Scientist: The target is tubulin-specific chaperone A from Saccharomycetales: MAPSKLDIKVKALQRLLREKTYYAKELDKQQKHLDSMKAGEGDEYEIKKQSELVAESKRMIPELEKKIETHKMELRKILDEYKGDENTELARRLI

The starting nanobody, numbered sequentially along its chain, is: QVQLVESGGGLVQAGASLRLSCAASGSIDDDNLFLLGWYRQAPGKQRELVAAILSNDSGINYADSVKGRFTISRDRAKNMVYLQMNSLKPEDTAVYYCNFVDLSGDDNTESWGQGTQVTVSS

In silico complex, binder last:
């Protein structure tokens, strides 16, 4: 069966939420590693590289939040107009 | 596998407050995407969403009928989910179920508690 517009949007939003969770996890690990390097007299070059990884992860989260909010808005519009028989429970919990 | 146990239900007067608790046991990984929430079912009616909270503070949703009166919250350290129910009405009478949905994969595996009865008398 071909996926509905509702199903496509729910899965897209779910994927974005997983990506945000992934980057939040990576940021925490990268920050702890950076703190450890600074406390343990890590090499200056390696500390700089690790700082750049932390900065990249920090930039990704606001970008994902913007995409997530856009997808939530689109999904709300679909749900407001929805007249079909599909189960909408997951969609309504995600917005 | 996540297991859920609800508590805190009872018989109260209209206008009163109750706080429901849900103890979650098993492997919950806060680094994964999941939903925790509360549903309710009155006799002869369909189960309906009351409130849901996404992991890692990614969102909270309430049914329109409970907005402003009910608050969902989570204690991550204790693996507890709470539902603070204020200004209770007779139409809030139902069995309340705690629910967990694993959203980290494509199967959206769900777990349900056994329920706790809330009865609101006029």
């Amino acid at each position: 069966m071909a996926p509905s517009k509702l199903d496509i949007k729910v899965k897209a939003l779910q994927r974005l939420l997983r990506e945000k969770t992934y980057y939040a996890k990576e940021l925490d690990k990268q920050q702890k590693h950076l703190d450890s390097m600074k406390a343990g007299e890590g090499d200056e070059y390696e500390i700089k590289k690790q700082s750049e990884l932390v900065a990249e992860s920090k930039r990704m989260i606001p970008e994902l939040e913007k995409k997530i909010e856009t997808h939530k808005m689109e999904l709300r519009k679909i749900l407001d107009e929805y007249k079909g028989d599909e189960n909408t429970e997951l969609a309504r919990r995600l917005i | 596998q996540v297991q859920l146990v609800e508590s805190g239900g009872g018989l109260v007067q209209a206008g009163a407050s109750l706080r429901l608790s849900c103890a979650a046991s098993g492997s919950i990984d806060d680094d994964n995407l999941f939903l925790l929430g509360w549903y309710r079912q009155a006799p002869g009616k369909q189960r309906e969403l009351v409130a849901a909270i996404l992991s890692n503070d990614s969102g909270i949703n309430y049914a329109d009928s409970v907005k402003g009166r009910f608050t969902i919250s989570r204690d991550r350290a204790k693996n507890m989910v709470y539902l603070q129910m204020n200004s209770l009405k007779p139409e809030d009478t139902a069995v309340y179920y705690c629910n967990f949905v694993d959203l980290s994969g494509d199967d959206n595996t769900e777990s349900w508690g056994q329920g706790t009865q809330v009865t609101v008398s006029s």

All structures and binding effects here, however plausible, are computed rather than measured.

What does V101L do in the binder's CDR3 loop?

Colleague: Computed binding stays about the same. Val101 only grazes the target's Arg93, while the longer leucine rests against it. A couple of contacts form elsewhere, but the binder's Ala52 loses touch with that arginine. The mutation is not kept.

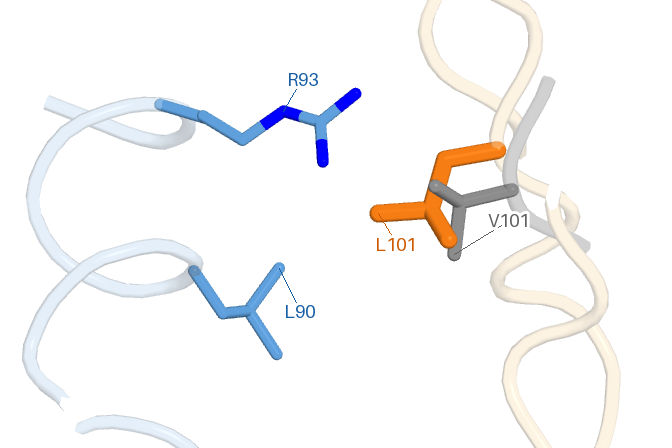
V101L beside target Leu90 and Arg93, with the old side chain gray, the new one orange and target residues blue. Here and below, any dashes link polar atoms that lie close in one sampled model; only those that persist from model to model count as bonds in the text.

Scientist: What about A52G in CDR2?

Colleague: It ranks better and becomes the parent sequence. Removing alanine's methyl group gives up a contact with target Arg93, but the backbone of binder Leu36 gains a hydrogen bond to that residue. The extra room may let the arginine settle more favorably.

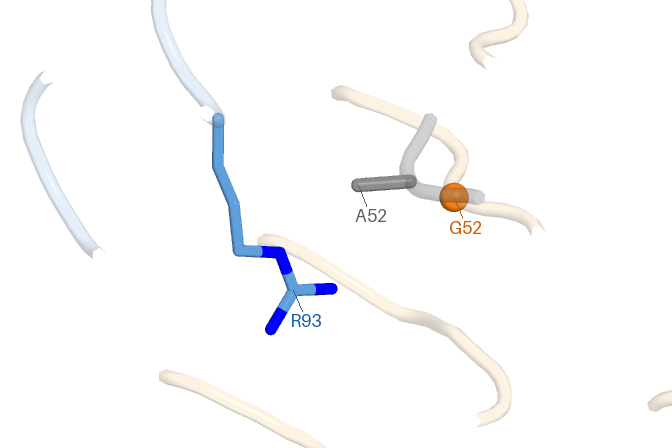
A52G beside target Arg93.

Scientist: How does G37H in CDR1 fare?

Colleague: Computed binding goes down sharply. Gly37 lies just within reach of target Arg93, and with histidine there, no reliable complex is predicted. A bulky ring probably crowds the space the arginine occupies, so glycine stays.

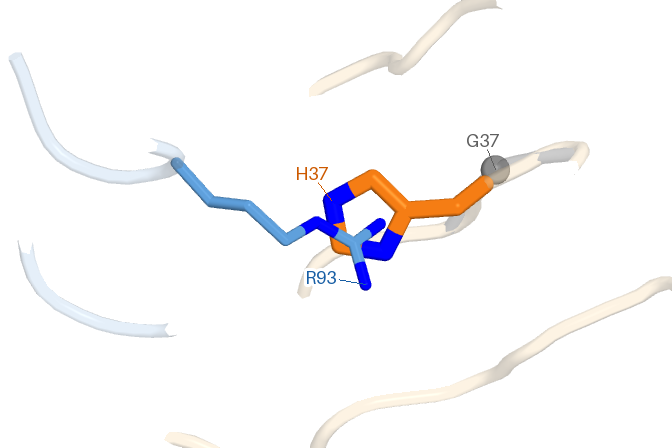
G37H near target Arg93, with the candidate laid onto the parent sequence's pose.

Scientist: And L33N, also in CDR1?

Colleague: It ranks about level and is not carried forward. Leu33 lies against the target's helical residues Leu17 and Arg18. Asparagine still touches Leu17 and hydrogen-bonds to its backbone and to target Thr21. However, binder Leu36 and Leu103 lose backbone hydrogen bonds, which may cancel the gain.

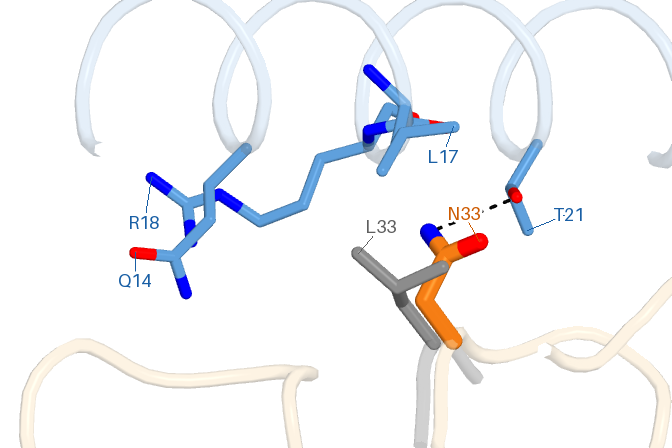
L33N among target Gln14, Leu17, Arg18 and Thr21.

Scientist: What happens with the same swap nearby, L35N?

Colleague: This candidate is expected to be a much weaker binder. Leu35 presses against target Arg93, whereas the asparagine version has no dependable docked arrangement. Arginine has a hydrocarbon stem beneath its charged tip, and leucine likely covers it better than a small polar amide can.

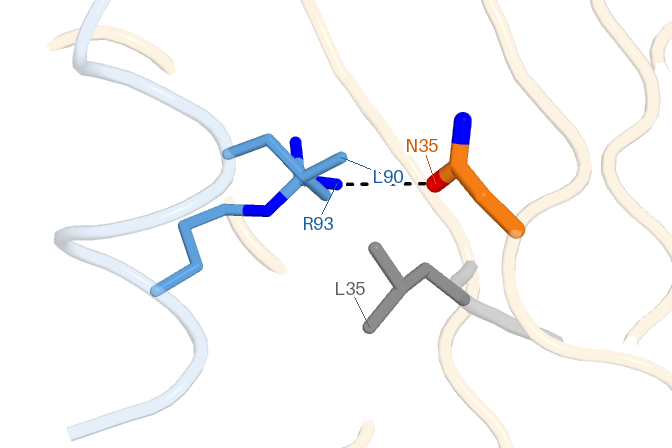
L35N beside target Leu90 and Arg93.

Scientist: What does G105D do in CDR3?

Colleague: Computed binding goes up, and the mutation joins A52G in the parent sequence. The backbone at 105 keeps its hydrogen bond to target Arg18 and adds one to target Gln14, while binder Leu103 loses its own to Gln14. Aspartate may restrain the loop or complement the nearby positive charge, though it forms no modelled salt bridge.

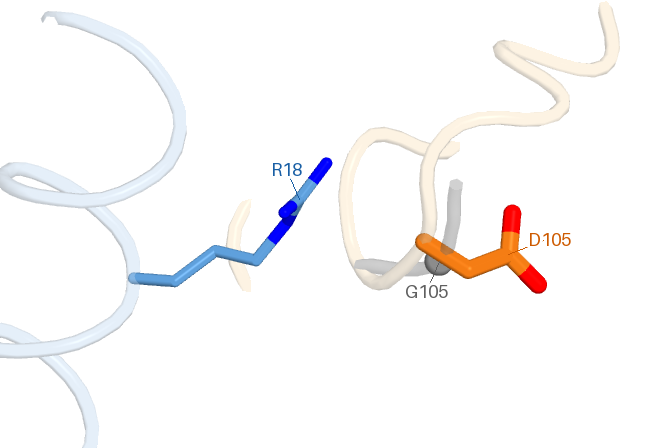
G105D beside target Arg18.

Scientist: Back in CDR1, how does L33Q compare?

Colleague: It ranks far worse. Like asparagine, glutamine gives up target Arg18, touches Leu17, and hydrogen-bonds to the Leu17 backbone and Thr21. Binder Asn56 loses its bond to Thr21, while binder Asp106 picks up target Lys11. Competition for Thr21 is possible, but these contacts do not really explain why the two amides fare so differently.

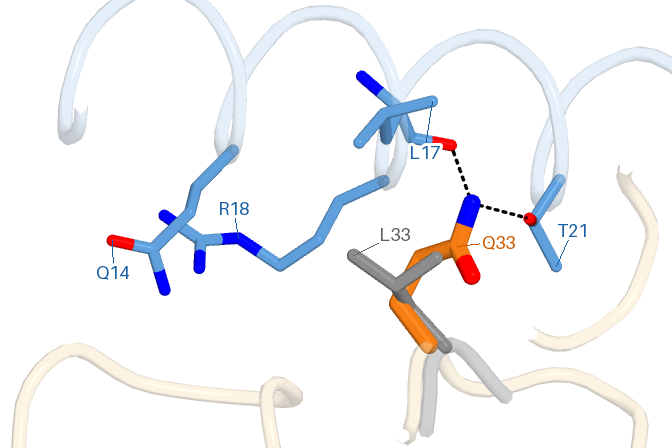
L33Q among target Gln14, Leu17, Arg18 and Thr21.

Scientist: What about L35D+D57L+S104L+N108S, spanning all three loops?

Colleague: Computed binding goes down steeply, and the binder cannot be placed with confidence. In the parent sequence, Leu35 covers target Arg93, Asp57 forms a salt bridge with target Lys72, the Ser104 backbone bonds to target Arg18, and Asn108 bonds to target Gln14. Given L35N, losing leucine is a reasonable suspect, but the four effects cannot be separated.

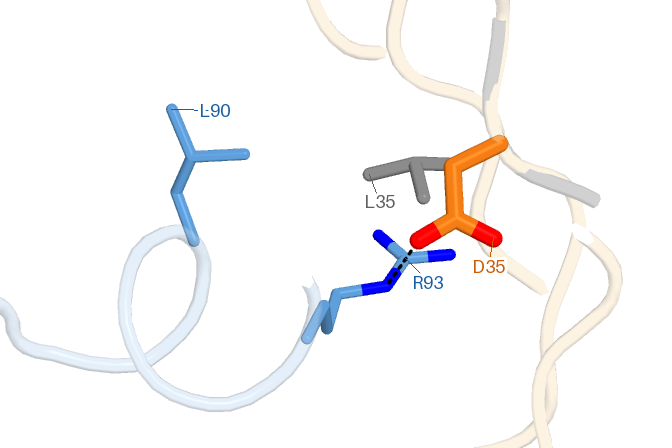
L35D beside target Leu90 and Arg93.

Scientist: How does N56W in CDR2 turn out?

Colleague: It is expected to be a weaker binder. Asn56 hydrogen-bonds to the target's Thr21 and Leu17 backbone, and through its own backbone to target Lys20. Tryptophan makes no lasting contact, and binder Leu54 comes away from Leu17. The large indole may not fit along this helix.

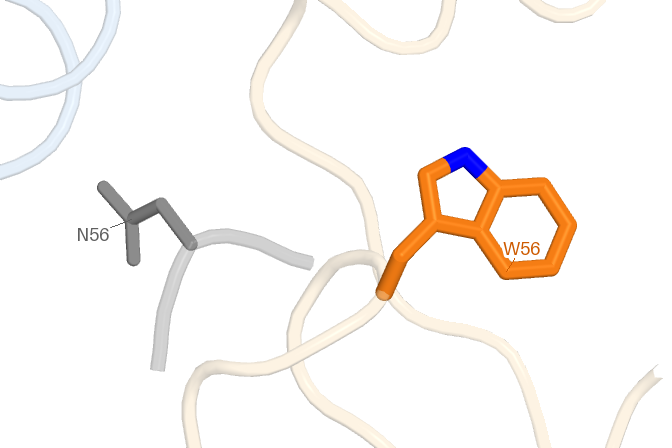
N56W, with the old binder laid onto the new pose.

Scientist: And N56F?

Colleague: Computed binding is essentially unchanged, so Asn56 stays. Phenylalanine retains the backbone bond to target Lys20 and lies against target Thr21 and Ala24. That packing seems to compensate for the missing side-chain hydrogen bonds.

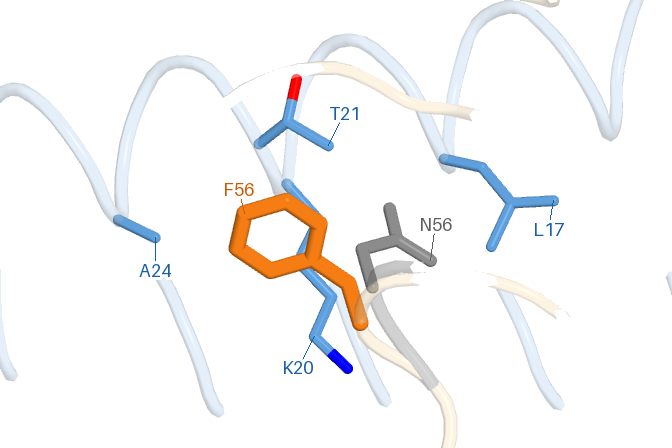
N56F with target Leu17, Lys20, Thr21 and Ala24.

Scientist: Next door, what does D57Q do?

Colleague: It ranks about the same and is not adopted. The salt bridge from Asp57 to target Lys72 disappears, and neutral glutamine finds no stable partner. That bridge apparently contributes little, as is common when water competes for charged groups.

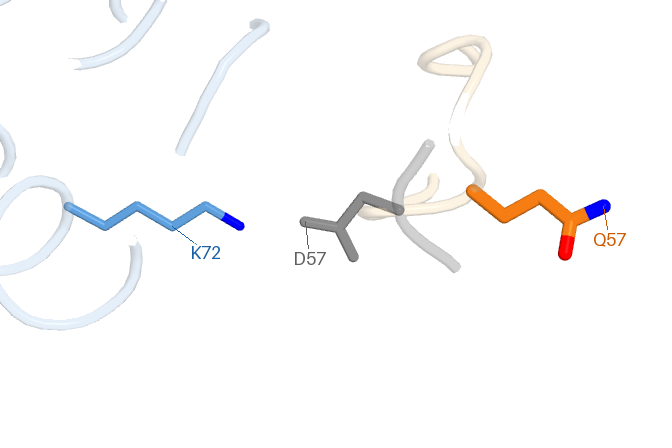
D57Q beside target Lys72.

Scientist: What about adding a charge with N56E?

Colleague: The candidate is expected to bind about as well as the parent sequence, which stays in place. Glutamate trades asparagine's hydrogen bonds for packing against target Leu17 and Lys20 and a salt bridge to that lysine. Binder Leu54 again leaves Leu17, so that loss alone is unlikely to explain the tryptophan result.

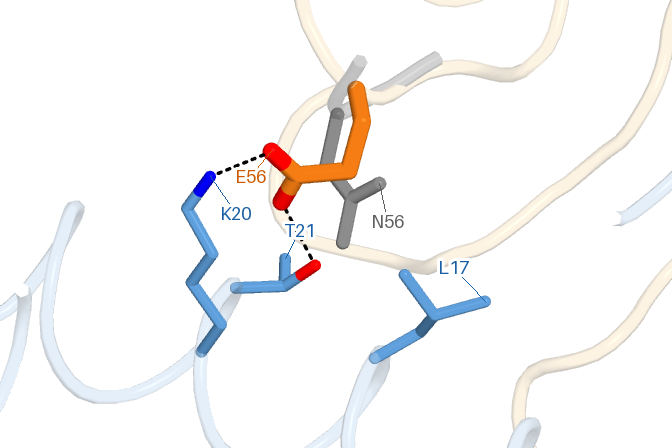
N56E with target Leu17, Lys20 and Thr21.

Scientist: How does L103T in CDR3 fare?

Colleague: It ranks much worse. The backbone hydrogen bond to target Arg18 survives. Binder Asp57 loses its bridge to target Lys72, but D57Q suggests that matters little, so the contact changes leave the drop unexplained. Perhaps the smaller, more polar threonine covers the nearby target leucines poorly.

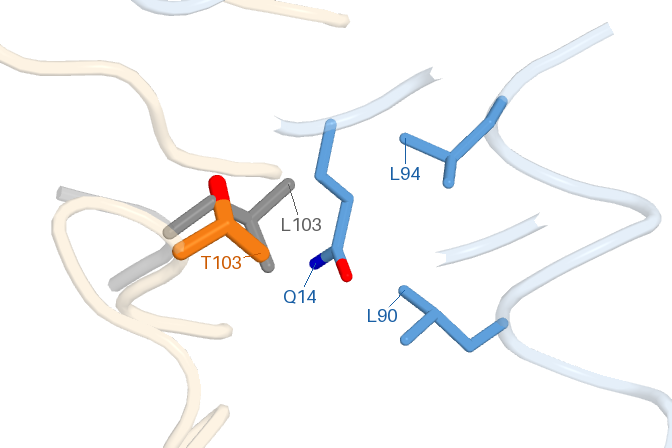
L103T among target Gln14, Leu90 and Leu94.

Scientist: What if binder position 33 stays hydrophobic, with L33M?

Colleague: Computed binding goes down. Methionine touches target Leu17 and Arg18 just as leucine does. Binder Asp31 gains a salt bridge to target Lys25, and binder Leu54 loses Leu17. The cause is unclear, though a more flexible side chain may cost more to hold in place.

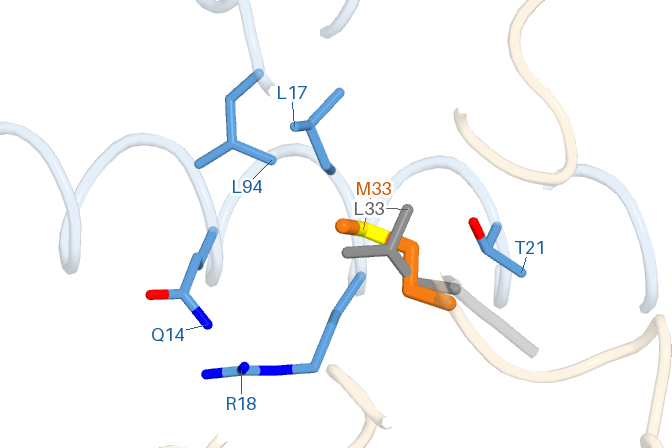
L33M with target Gln14, Leu17, Arg18, Thr21 and Leu94.

Scientist: What about N32D+N56P+D57E+G59L, across CDR1 and CDR2?

Colleague: This is expected to be a stronger binder, and all four mutations enter the parent sequence. Where Asn32 only brushes target Thr21, Asp32 forms a salt bridge with target Lys25, as binder Asp29 now does too. Pro56 exchanges asparagine's hydrogen bonds for packing against Thr21. The longer Glu57 leaves target Lys72 to pair with target Lys20 and touch Leu17. Leu59 reaches target Ile95, where glycine has no steady partner.

Elsewhere, binder Leu54 shifts from target Leu17 to Leu94, binder Leu103 regains its backbone bond to target Gln14, and binder Asn99 loses its bond to target Arg93. Better charge pairing and added hydrophobic contact could both help, but no single mutation can take the credit.

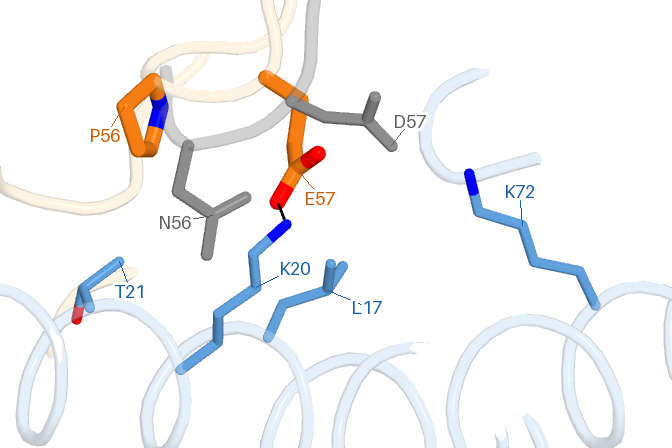
N56P+D57E with target Leu17, Lys20, Thr21 and Lys72.

Scientist: What does N99Y do in CDR3?

Colleague: Computed binding goes down a long way. Asn99 now only skims target Arg93, and tyrosine finds no consistent contact. The binder also loses the Leu36 backbone bond to Arg93, along with the packing of Glu57 against target Leu17 and Leu59 against target Ile95. The large ring probably disturbs how the whole face sits.

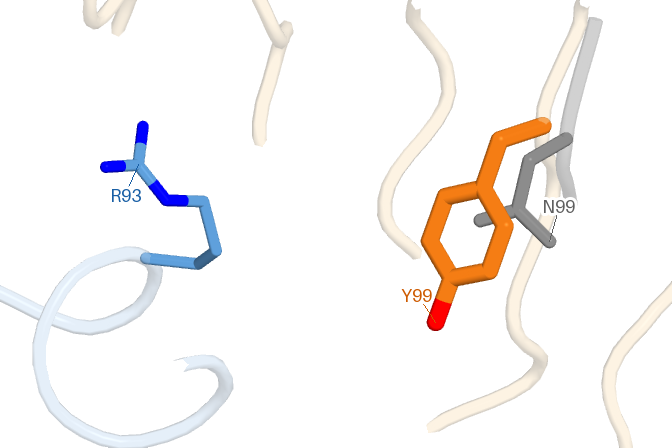
N99Y beside target Arg93.

Scientist: And L33I in CDR1?

Colleague: It ranks worse, so leucine stays. Isoleucine still meets target Leu17 and Arg18, but binder Asp29 and Asp32 lose their bridges to target Lys25, and binder Leu103 loses its backbone bond to target Gln14. Branching closer to the backbone may shift the loop.

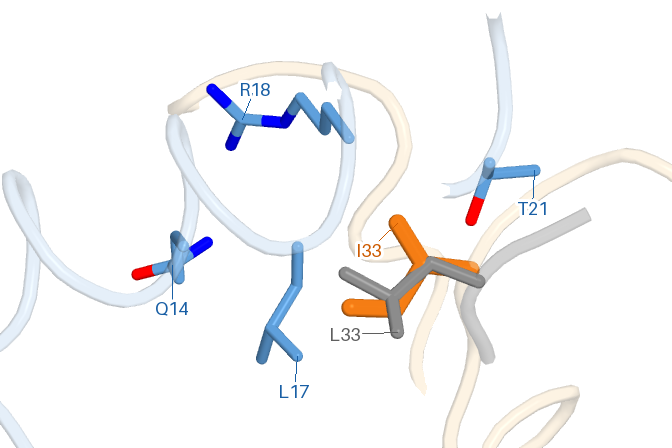
L33I among target Gln14, Leu17, Arg18 and Thr21.

Scientist: Which candidate is best overall?

Colleague: The one carrying N32D+A52G+N56P+D57E+G59L+G105D. It ranks far better than the start and has a confidently predicted interface. Its sequence is: QVQLVESGGGLVQAGASLRLSCAASGSIDDDDLFLLGWYRQAPGKQRELVAGILSPESLINYADSVKGRFTISRDRAKNMVYLQMNSLKPEDTAVYYCNFVDLSDDDNTESWGQGTQVTVSS

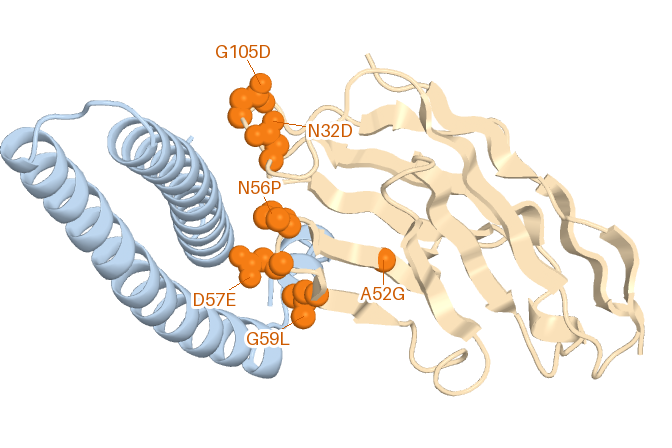
The whole final complex, with the target pale blue, the binder pale orange and side chains that differ from the start as orange spheres.

Scientist: So what does this target want from a binder?

Colleague: The predictions favor a close but uncrowded fit around target Arg93. The binder supplies hydrophobic Leu35 and framework Leu49, hydrogen bonds from the Leu36 backbone and framework Tyr39, and room in the form of glycines at 37 and 52.

At target Gln14 and Arg18, they favor a CDR3 with leucine at 103, which also covers target Leu90, and aspartate at 105. Both offer backbone hydrogen bonds, alongside a salt bridge from binder Asp106 and a hydrogen bond from Asn108. Against target Leu17, nothing tried beats binder Leu33, and only asparagine matches it. Acidic residues facing target Lys20 and Lys25, proline at 56 and a leucine reaching target Ile95 are favored as a group.

Binder positions 56 and 57 tolerate some variety. The predictions argue against bulky rings at 37 or 99, tryptophan at 56, small polar replacements for Leu35 or Leu103, and glutamine, methionine or isoleucine at 33.